Substitutions in a minibinder against a Steinernema glaseri SHSP domain-containing protein

Target, the SHSP domain-containing protein: MHQVVESTMDAMIDKFVPVDGGSFRLKQALNREQLERLVLKCEMSEKKVTIEMPPETYTPSSKVTDFFDFDKYYSKKEYNRGNLTAVRDGANLQLCVESVGLGSFRWQWTEMDGSE

Starting binder: MSEEELKQAEELLDEFEEQMKSFGGIDNPEQLRAMREAMFDIFKDQLKKYPGLSKEEKKKLKKRLTNIFAKSFARSQ

Here is the predicted structure of the unmutated complex.
């Protein structure tokens, strides 16, 4: 009874299909690899989707940059009061990440401001 | 037919039920239905590990699986 059930979170991530206006919430922390896989799926989808989950090693002093290497994927980043806005080169949407309490973060892809 | 295979399959469902508690929700109804169907199909494929189960035993297990998903996805709404 070993690996089949241990991959249920991975199956949810693999089967999630981003759509405009859609959201996906998880109550269990994702490890770094799972988080990266889900975030990149959403980023490359170019859909205005929202995901929420607690990061694996959250503490009250944690920053969103502790859980994801934004420098690897995003060329424009702005970090204000624990919230992050990031834009990948050539992307049509911007990523906004904010704390929503209880150790959870909301990752939201939205239309860019007209000023870009 | 095997009592041991049925026990193992029920233990698999117990573990799966516990893991489904990590699901927090999908707001889009079409995405929620698609997720439910995909997860159900994945688990049905897992039951193929137990070829000794009778058709009636598999039907009982699939009914239990349906109830697990109904509970888990109803909570997400």
């Amino acid at each position: 009874m070993h690996q089949v059930v241990e991959s249920t979170m991975d199956a949810m991530i693999d089967k999630f299909v981003p759509v405009d206006g859609g959201s996906f919430r998880l109550k269990q922390a994702l490890n770094r690899e799972q988080l990266e896989r889900l975030v990149l799926k959403c980023e490359m989808s170019e859909k205005k989707v929202t995901i929420e989950m607690p990061p694996e090693t959250y503490t009250p002093s944690s920053k969103v940059t502790d859980f994801f290497d934004f420098d690897k994927y995003y060329s424009k980043k702005e970090y204000n009061r624990g919230n992050l806005t990031a834009v990948r080169d050539g992307a049509n949407l911007q990523l906004c990440v904010e704390s929503v309490g209880l150790g959870s973060f909301r990752w939201q892809w939205t239309e860019m401001d007209g000023s870009e | 037919m095997s009592e041991e295979e049925l026990k193992q399959a029920e233990e698999l469902l117990d573990e799966f039920e516990e893991q489904m508690k990590s699901f927090g929700g999908i707001d889009n109804p079409e995405q929620l239905r698609a997720m439910r169907e995909a997860m159900f199909d994945i688990f049905k494929d897992q039951l193929k590990k137990y070829p000794g189960l009778s058709k009636e035993e598999k039907k009982k297990l699939k009914k239990r699986l349906t109830n697990i998903f109904a509970k888990s996805f109803a909570r997400s709404q």

All structures and outcomes here came from computation, and none was measured in an experiment.

The Q19Y/I26A/M39Y substitutions greatly reduced predicted affinity relative to the starting binder, which remained the reference for comparison. In helix 1, binder Q19 had hydrogen-bonded to target T8 and the backbone of V5. Binder I26, in the following loop, had rested on target F24, and binder M39, in helix 2, on target A11 and M12. The variant could not be placed reliably. The tyrosines may have crowded the interface, or the alanine left a gap, but no single substitution could be blamed.

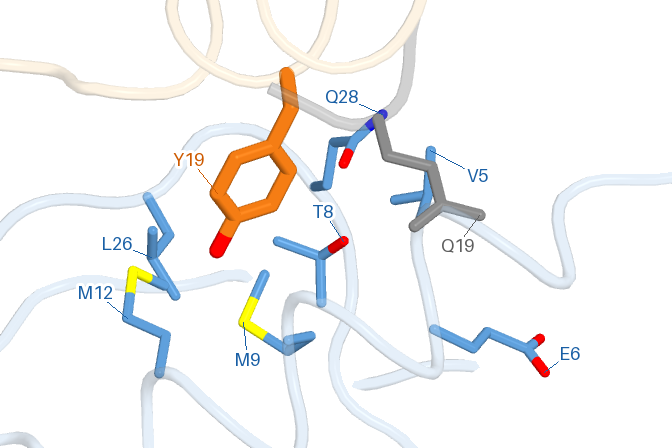
Q19Y near target V5, T8 and M9, with the old side chain gray, the new one orange and target residues blue. These views use one predicted model apiece and draw its polar contacts as dashes; some don't hold up in repeat predictions, and the text doesn't count them.

S22N made the binder superior to the reference in predicted binding, and was carried forward. At the end of helix 1, binder S22 had paired its backbone with that of target K27 and touched Q28. Asparagine kept both contacts and added a hydrogen bond to target Q28, probably because its amide reached farther than the serine hydroxyl.

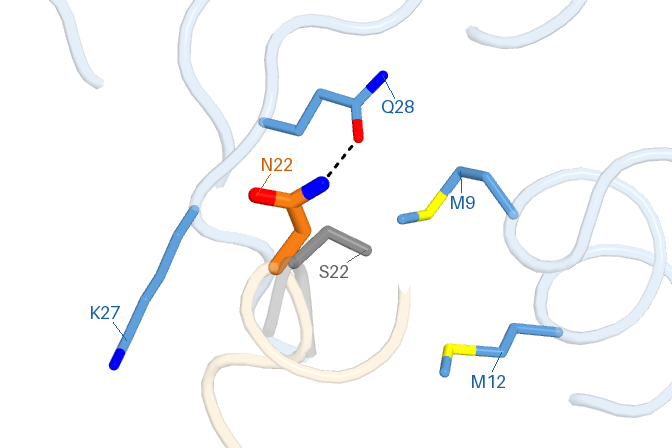
S22N beside target K27 and Q28.

Variant F16L was computed to enhance affinity and became the reference. Binder position 16, in helix 1, lay against target T8 with either side chain, so the local contacts did not explain the gain. Elsewhere, binder R75 no longer sat close to target K27, which may have eased repulsion between positive charges.

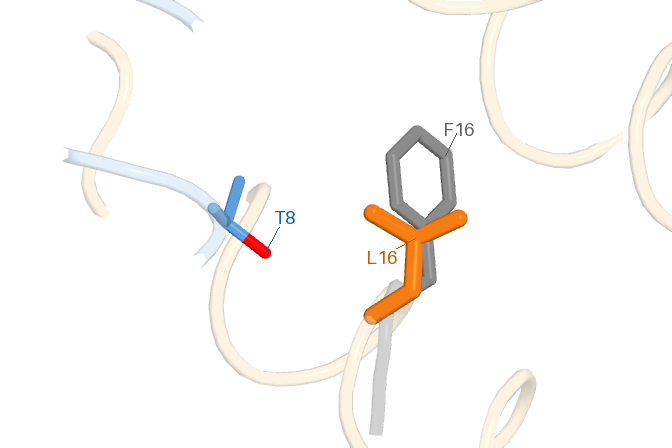
F16L beside target T8.

With Q31D, the binder was predicted to associate much less readily, and the reference stood. In helix 2, binder Q31 had touched target F16 and V19 and hydrogen-bonded to the backbone of V17. The variant gave no dependable model of the complex. Aspartate is shorter and charged, and probably suited this nonpolar patch poorly.

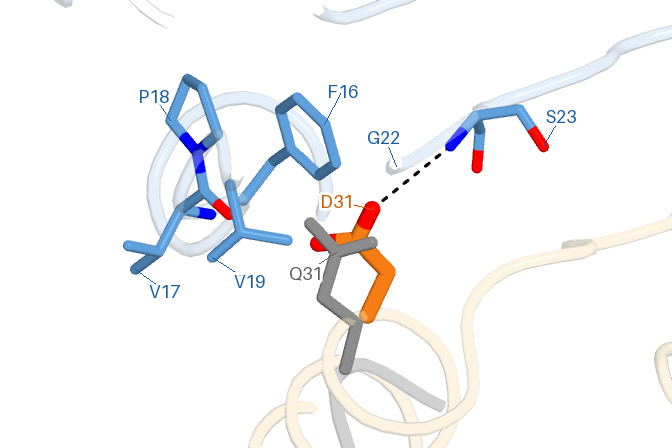
Q31D near target F16, V17 and V19.

Predicted affinity after L16Y/N22D fell sharply, and the pair was discarded. Binder L16 had contacted target T8, while binder N22 had hydrogen-bonded to target Q28 and the backbone of K27. No bound arrangement could be trusted for the variant. Tyrosine restored aromatic bulk, and aspartate replaced a hydrogen-bond-donating amide with a negative charge; either or both could have been responsible.

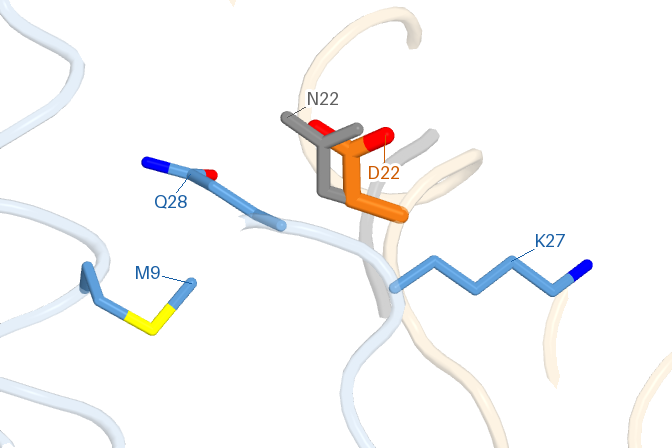
N22D near target M9, K27 and Q28.

With G24E/Q31M, affinity was expected to increase, and this design became the reference. In the binder loop, E24 kept the glycine's backbone pairing with target R25 and added salt bridges to R25 and K27. Binder M31 gave up the hydrogen bond to target V17, but spread from F16 and V19 onto G22 and F24, as a flexible nonpolar side chain can.

The binder also shifted on the target. Its Q19 reached target M9 and its F23 reached M9 and L26, while its G25 and D27 lost hydrogen bonds to target R25 and S23, respectively. Both substitutions made chemical sense, and this design could not separate their effects.

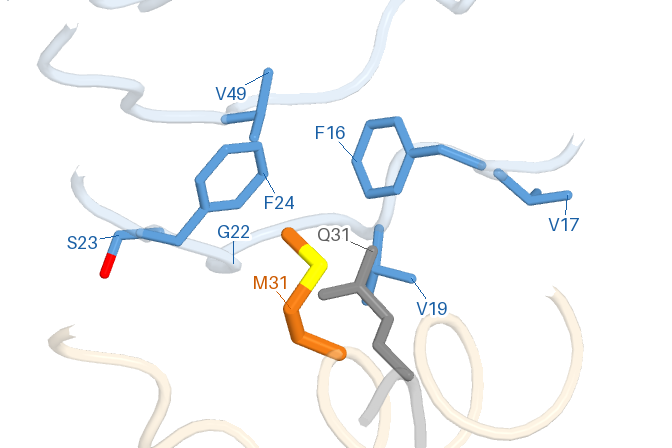
Q31M among target F16, V19, G22 and F24.

The Q19I substitution reduced predicted affinity and was not kept. Isoleucine still lay against target T8 and M9, but could not make the glutamine's hydrogen bond to T8. Binder F23 also lost contact with target M9, although binder M35 gained target F24. With these neighbours, the nonpolar replacement apparently did not repay what was lost.

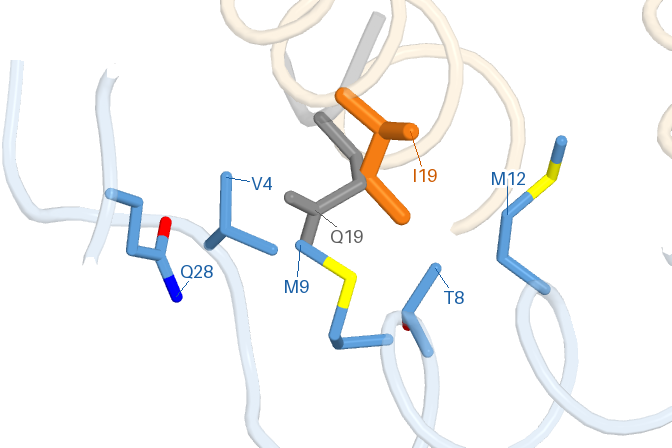
Q19I beside target T8 and M9.

D27S left the binder on par with the reference in predicted binding, and was not adopted. In the loop, binder D27 had only grazed target S23, whereas serine rested against it and hydrogen-bonded to its backbone. Binder M35 moved from target M12 to F24, and binder I26 and N28 lost contact with target F24 and G22, respectively. The gains and losses may have cancelled.

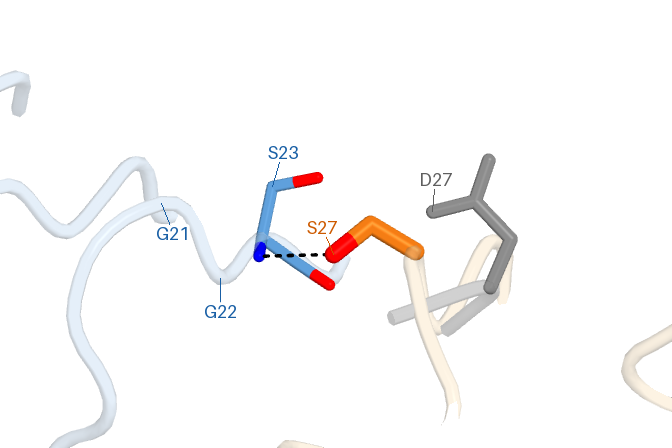
D27S beside target G22 and S23.

Variant M31D was computed to lower affinity severely, so the methionine stayed. Binder M31 had nestled among target F16, V19, G22 and F24, and with aspartate there was no reliable placement. Aspartate had now fared badly in place of both glutamine and methionine, which suggested that a short, charged side chain was too costly to bury here.

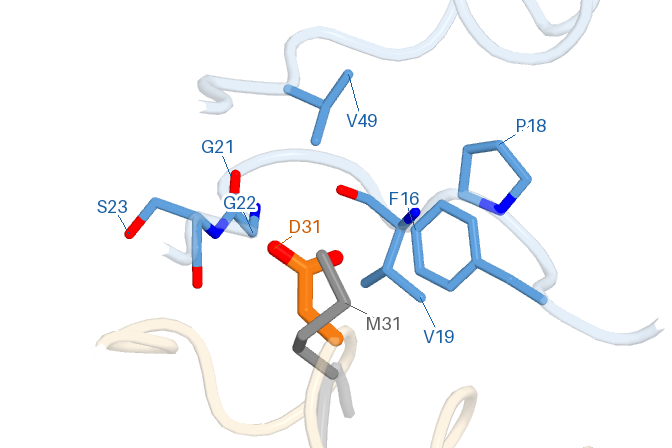
M31D laid onto the earlier design's pose, near target F16, V19 and G22.

The M39L variant was predicted to associate about as readily as the reference, which was retained. Binder M39 had pressed against target M12; the shorter leucine scarcely reached it, and binder A38 lost its contact with the same residue. Close packing from position 39 therefore seemed dispensable in this design.

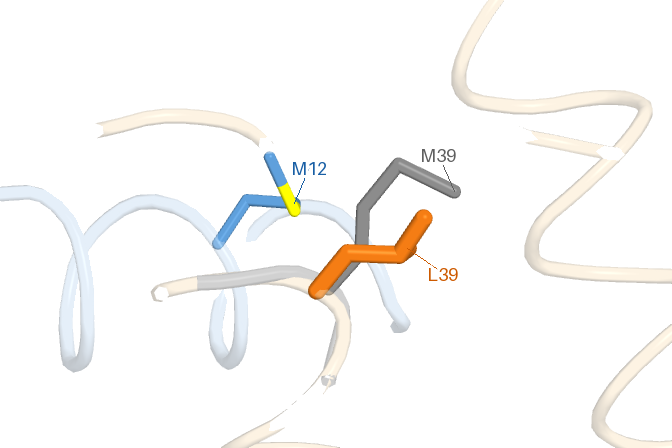
M39L beside target M12.

Predicted affinity after M20A/E24S/R36K was essentially unchanged, and none of the three was kept. In helix 1, alanine at binder position 20 lost the methionine's contact with target M12. Binder S24 lost the salt bridges to target R25 and K27 but preserved the backbone pairing with R25. Binder position 36, in helix 2, had no lasting target contact with either side chain. Unless the substitutions offset one another, the salt bridges mattered little, hinting that the earlier gain owed more to binder M31.

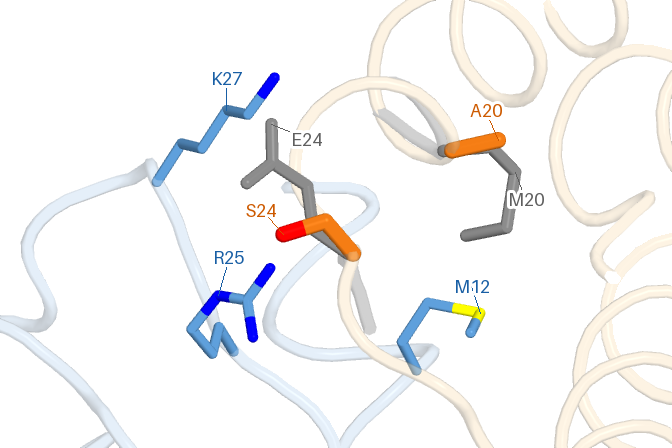
E24S and M20A near target M12, R25 and K27.

With N22V, affinity was expected to drop steeply, and asparagine was retained. Valine kept the backbone pairing with target K27 and touched M9, L26 and Q28, but lost the hydrogen bond to Q28. Binder N28 also lost its hydrogen bond to the backbone of target G21, and binder A38 its contact with target M12. The site seemed to prefer a neutral polar residue. Since the original serine had also lacked the bond to target Q28, valine's branched shape may have added to the cost at this helix end.

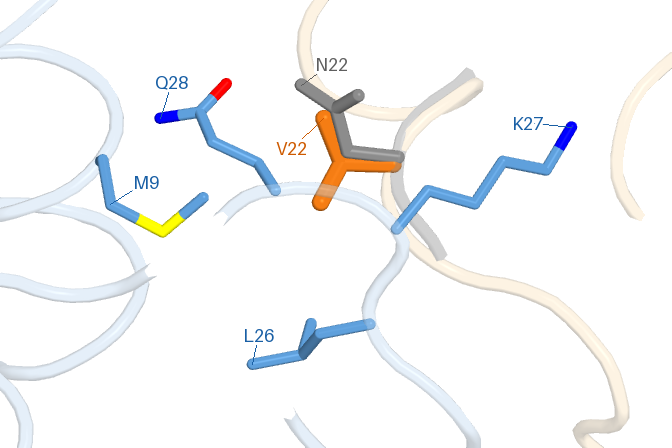
N22V among target M9, L26, K27 and Q28.

The A34S/M39F/I42V substitutions, all in helix 2, enhanced predicted affinity and were carried forward together. Binder A34 had only brushed target V17 and V19, whereas the serine hydroxyl could hydrogen-bond to the backbone of V17. Binder F39 still contacted target M12, and binder V42 still contacted target A11, M12 and K15. Binder M35 moved from target M12 to F24. The new hydrogen bond was a plausible contributor, but so was a better fit around target M12.

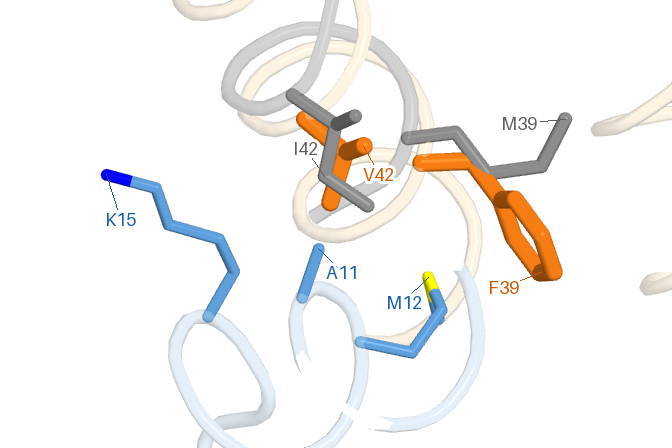
I42V and M39F beside target A11, M12 and K15.

Q19I/F23I made the binder superior in predicted binding and supplied the new reference. Binder I19 gave up the hydrogen bond to target T8 and lay against T8, M9 and M12. At the start of the loop, binder I23 kept the phenylalanine's contacts with target F24 and L26 but withdrew from M9 and M12. Binder E15 now hydrogen-bonded to target T8 and binder L16 reached target M12, while binder E24, I26 and A38 each lost some packing.

Q19I alone had been unfavorable, so its surroundings appeared to matter. The smaller residue at binder position 23 may have made room for I19, with E15 taking over the bond to target T8. However, F23I was never tried alone, and helix 2 had also changed in the meantime.

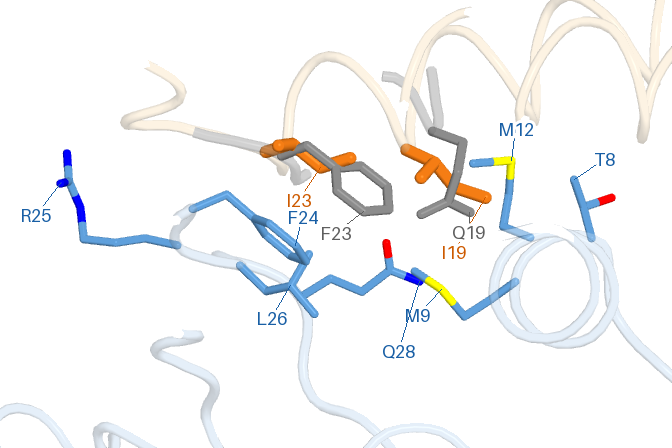
F23I and Q19I among target T8, M9, M12, F24 and L26.

Variant M1S/E5Q/D41L was computed to preserve affinity, and the reference did not change. Binder positions 1 and 5, at the N-terminal end, made no persistent target contact before or after. In helix 2, binder L41 lay against target K15 as the aspartate had, and elsewhere binder I26 regained target F24. A negative charge at position 41 seemed unnecessary, perhaps because lysine also offers a nonpolar stem to lean on.

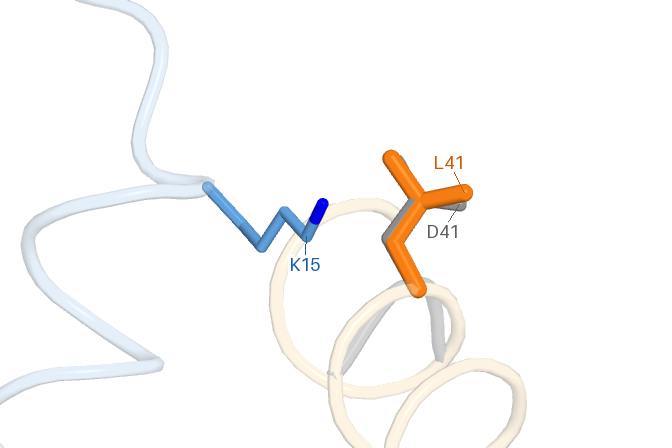
D41L beside target K15.

With L16N, the binder was predicted to associate about as readily as the reference, and leucine was kept. Binder L16 had contacted target T8 and M12, whereas asparagine made only slight contact with T8. Binder E15 and D45 lost packing against target T8 and K15, respectively, but binder Q46 gained a hydrogen bond to target T8 and binder A38 regained target M12. Position 16 apparently did not need to be hydrophobic.

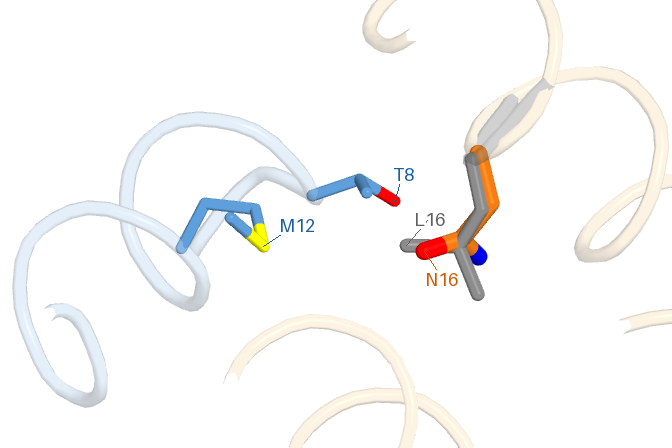
L16N near target T8 and M12.

The best design overall was the one produced by Q19I/F23I. It carried F16L/Q19I/S22N/F23I/G24E/Q31M/A34S/M39F/I42V, had a confidently modelled interface, and was predicted to bind far better than the starting binder.

Final binder: MSEEELKQAEELLDELEEIMKNIEGIDNPEMLRSMREAFFDVFKDQLKKYPGLSKEEKKKLKKRLTNIFAKSFARSQ

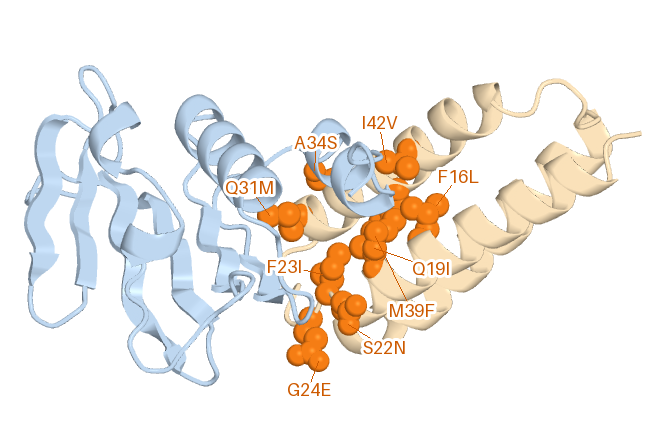
The whole final complex, with the target pale blue, the binder pale orange and side chains that differ from the start as orange spheres.

For this target, the predictions favored nonpolar packing bordered by hydrogen bonds. The clearest preferences were at binder position 31, where methionine covered target F16, V19, G22 and F24, and position 22, where asparagine bonded to target Q28 and the backbone of K27. Binder I19 and I23, favored as a pair, covered target T8, M9, M12, F24 and L26, with binder E15 bonding to T8. Binder S34, F39 and V42, favored as a group, provided a hydrogen bond to the backbone of target V17 and packing around A11, M12 and K15. Binder position 24 paired its backbone with target R25 whether it held glycine, glutamate or serine, and its salt bridges appeared optional. Position 16 did best with a medium-sized side chain, while positions 27, 39 and 41 tolerated the replacements that left predicted binding level.

The predictions argued against aspartate at binder position 31, valine at 22, and isoleucine at 19 on its own with F23 still in place. Tyrosine at 16, 19 or 39, aspartate at 22 and alanine at 26 appeared only in strongly disfavored combinations, so they warranted caution without being individually ruled out.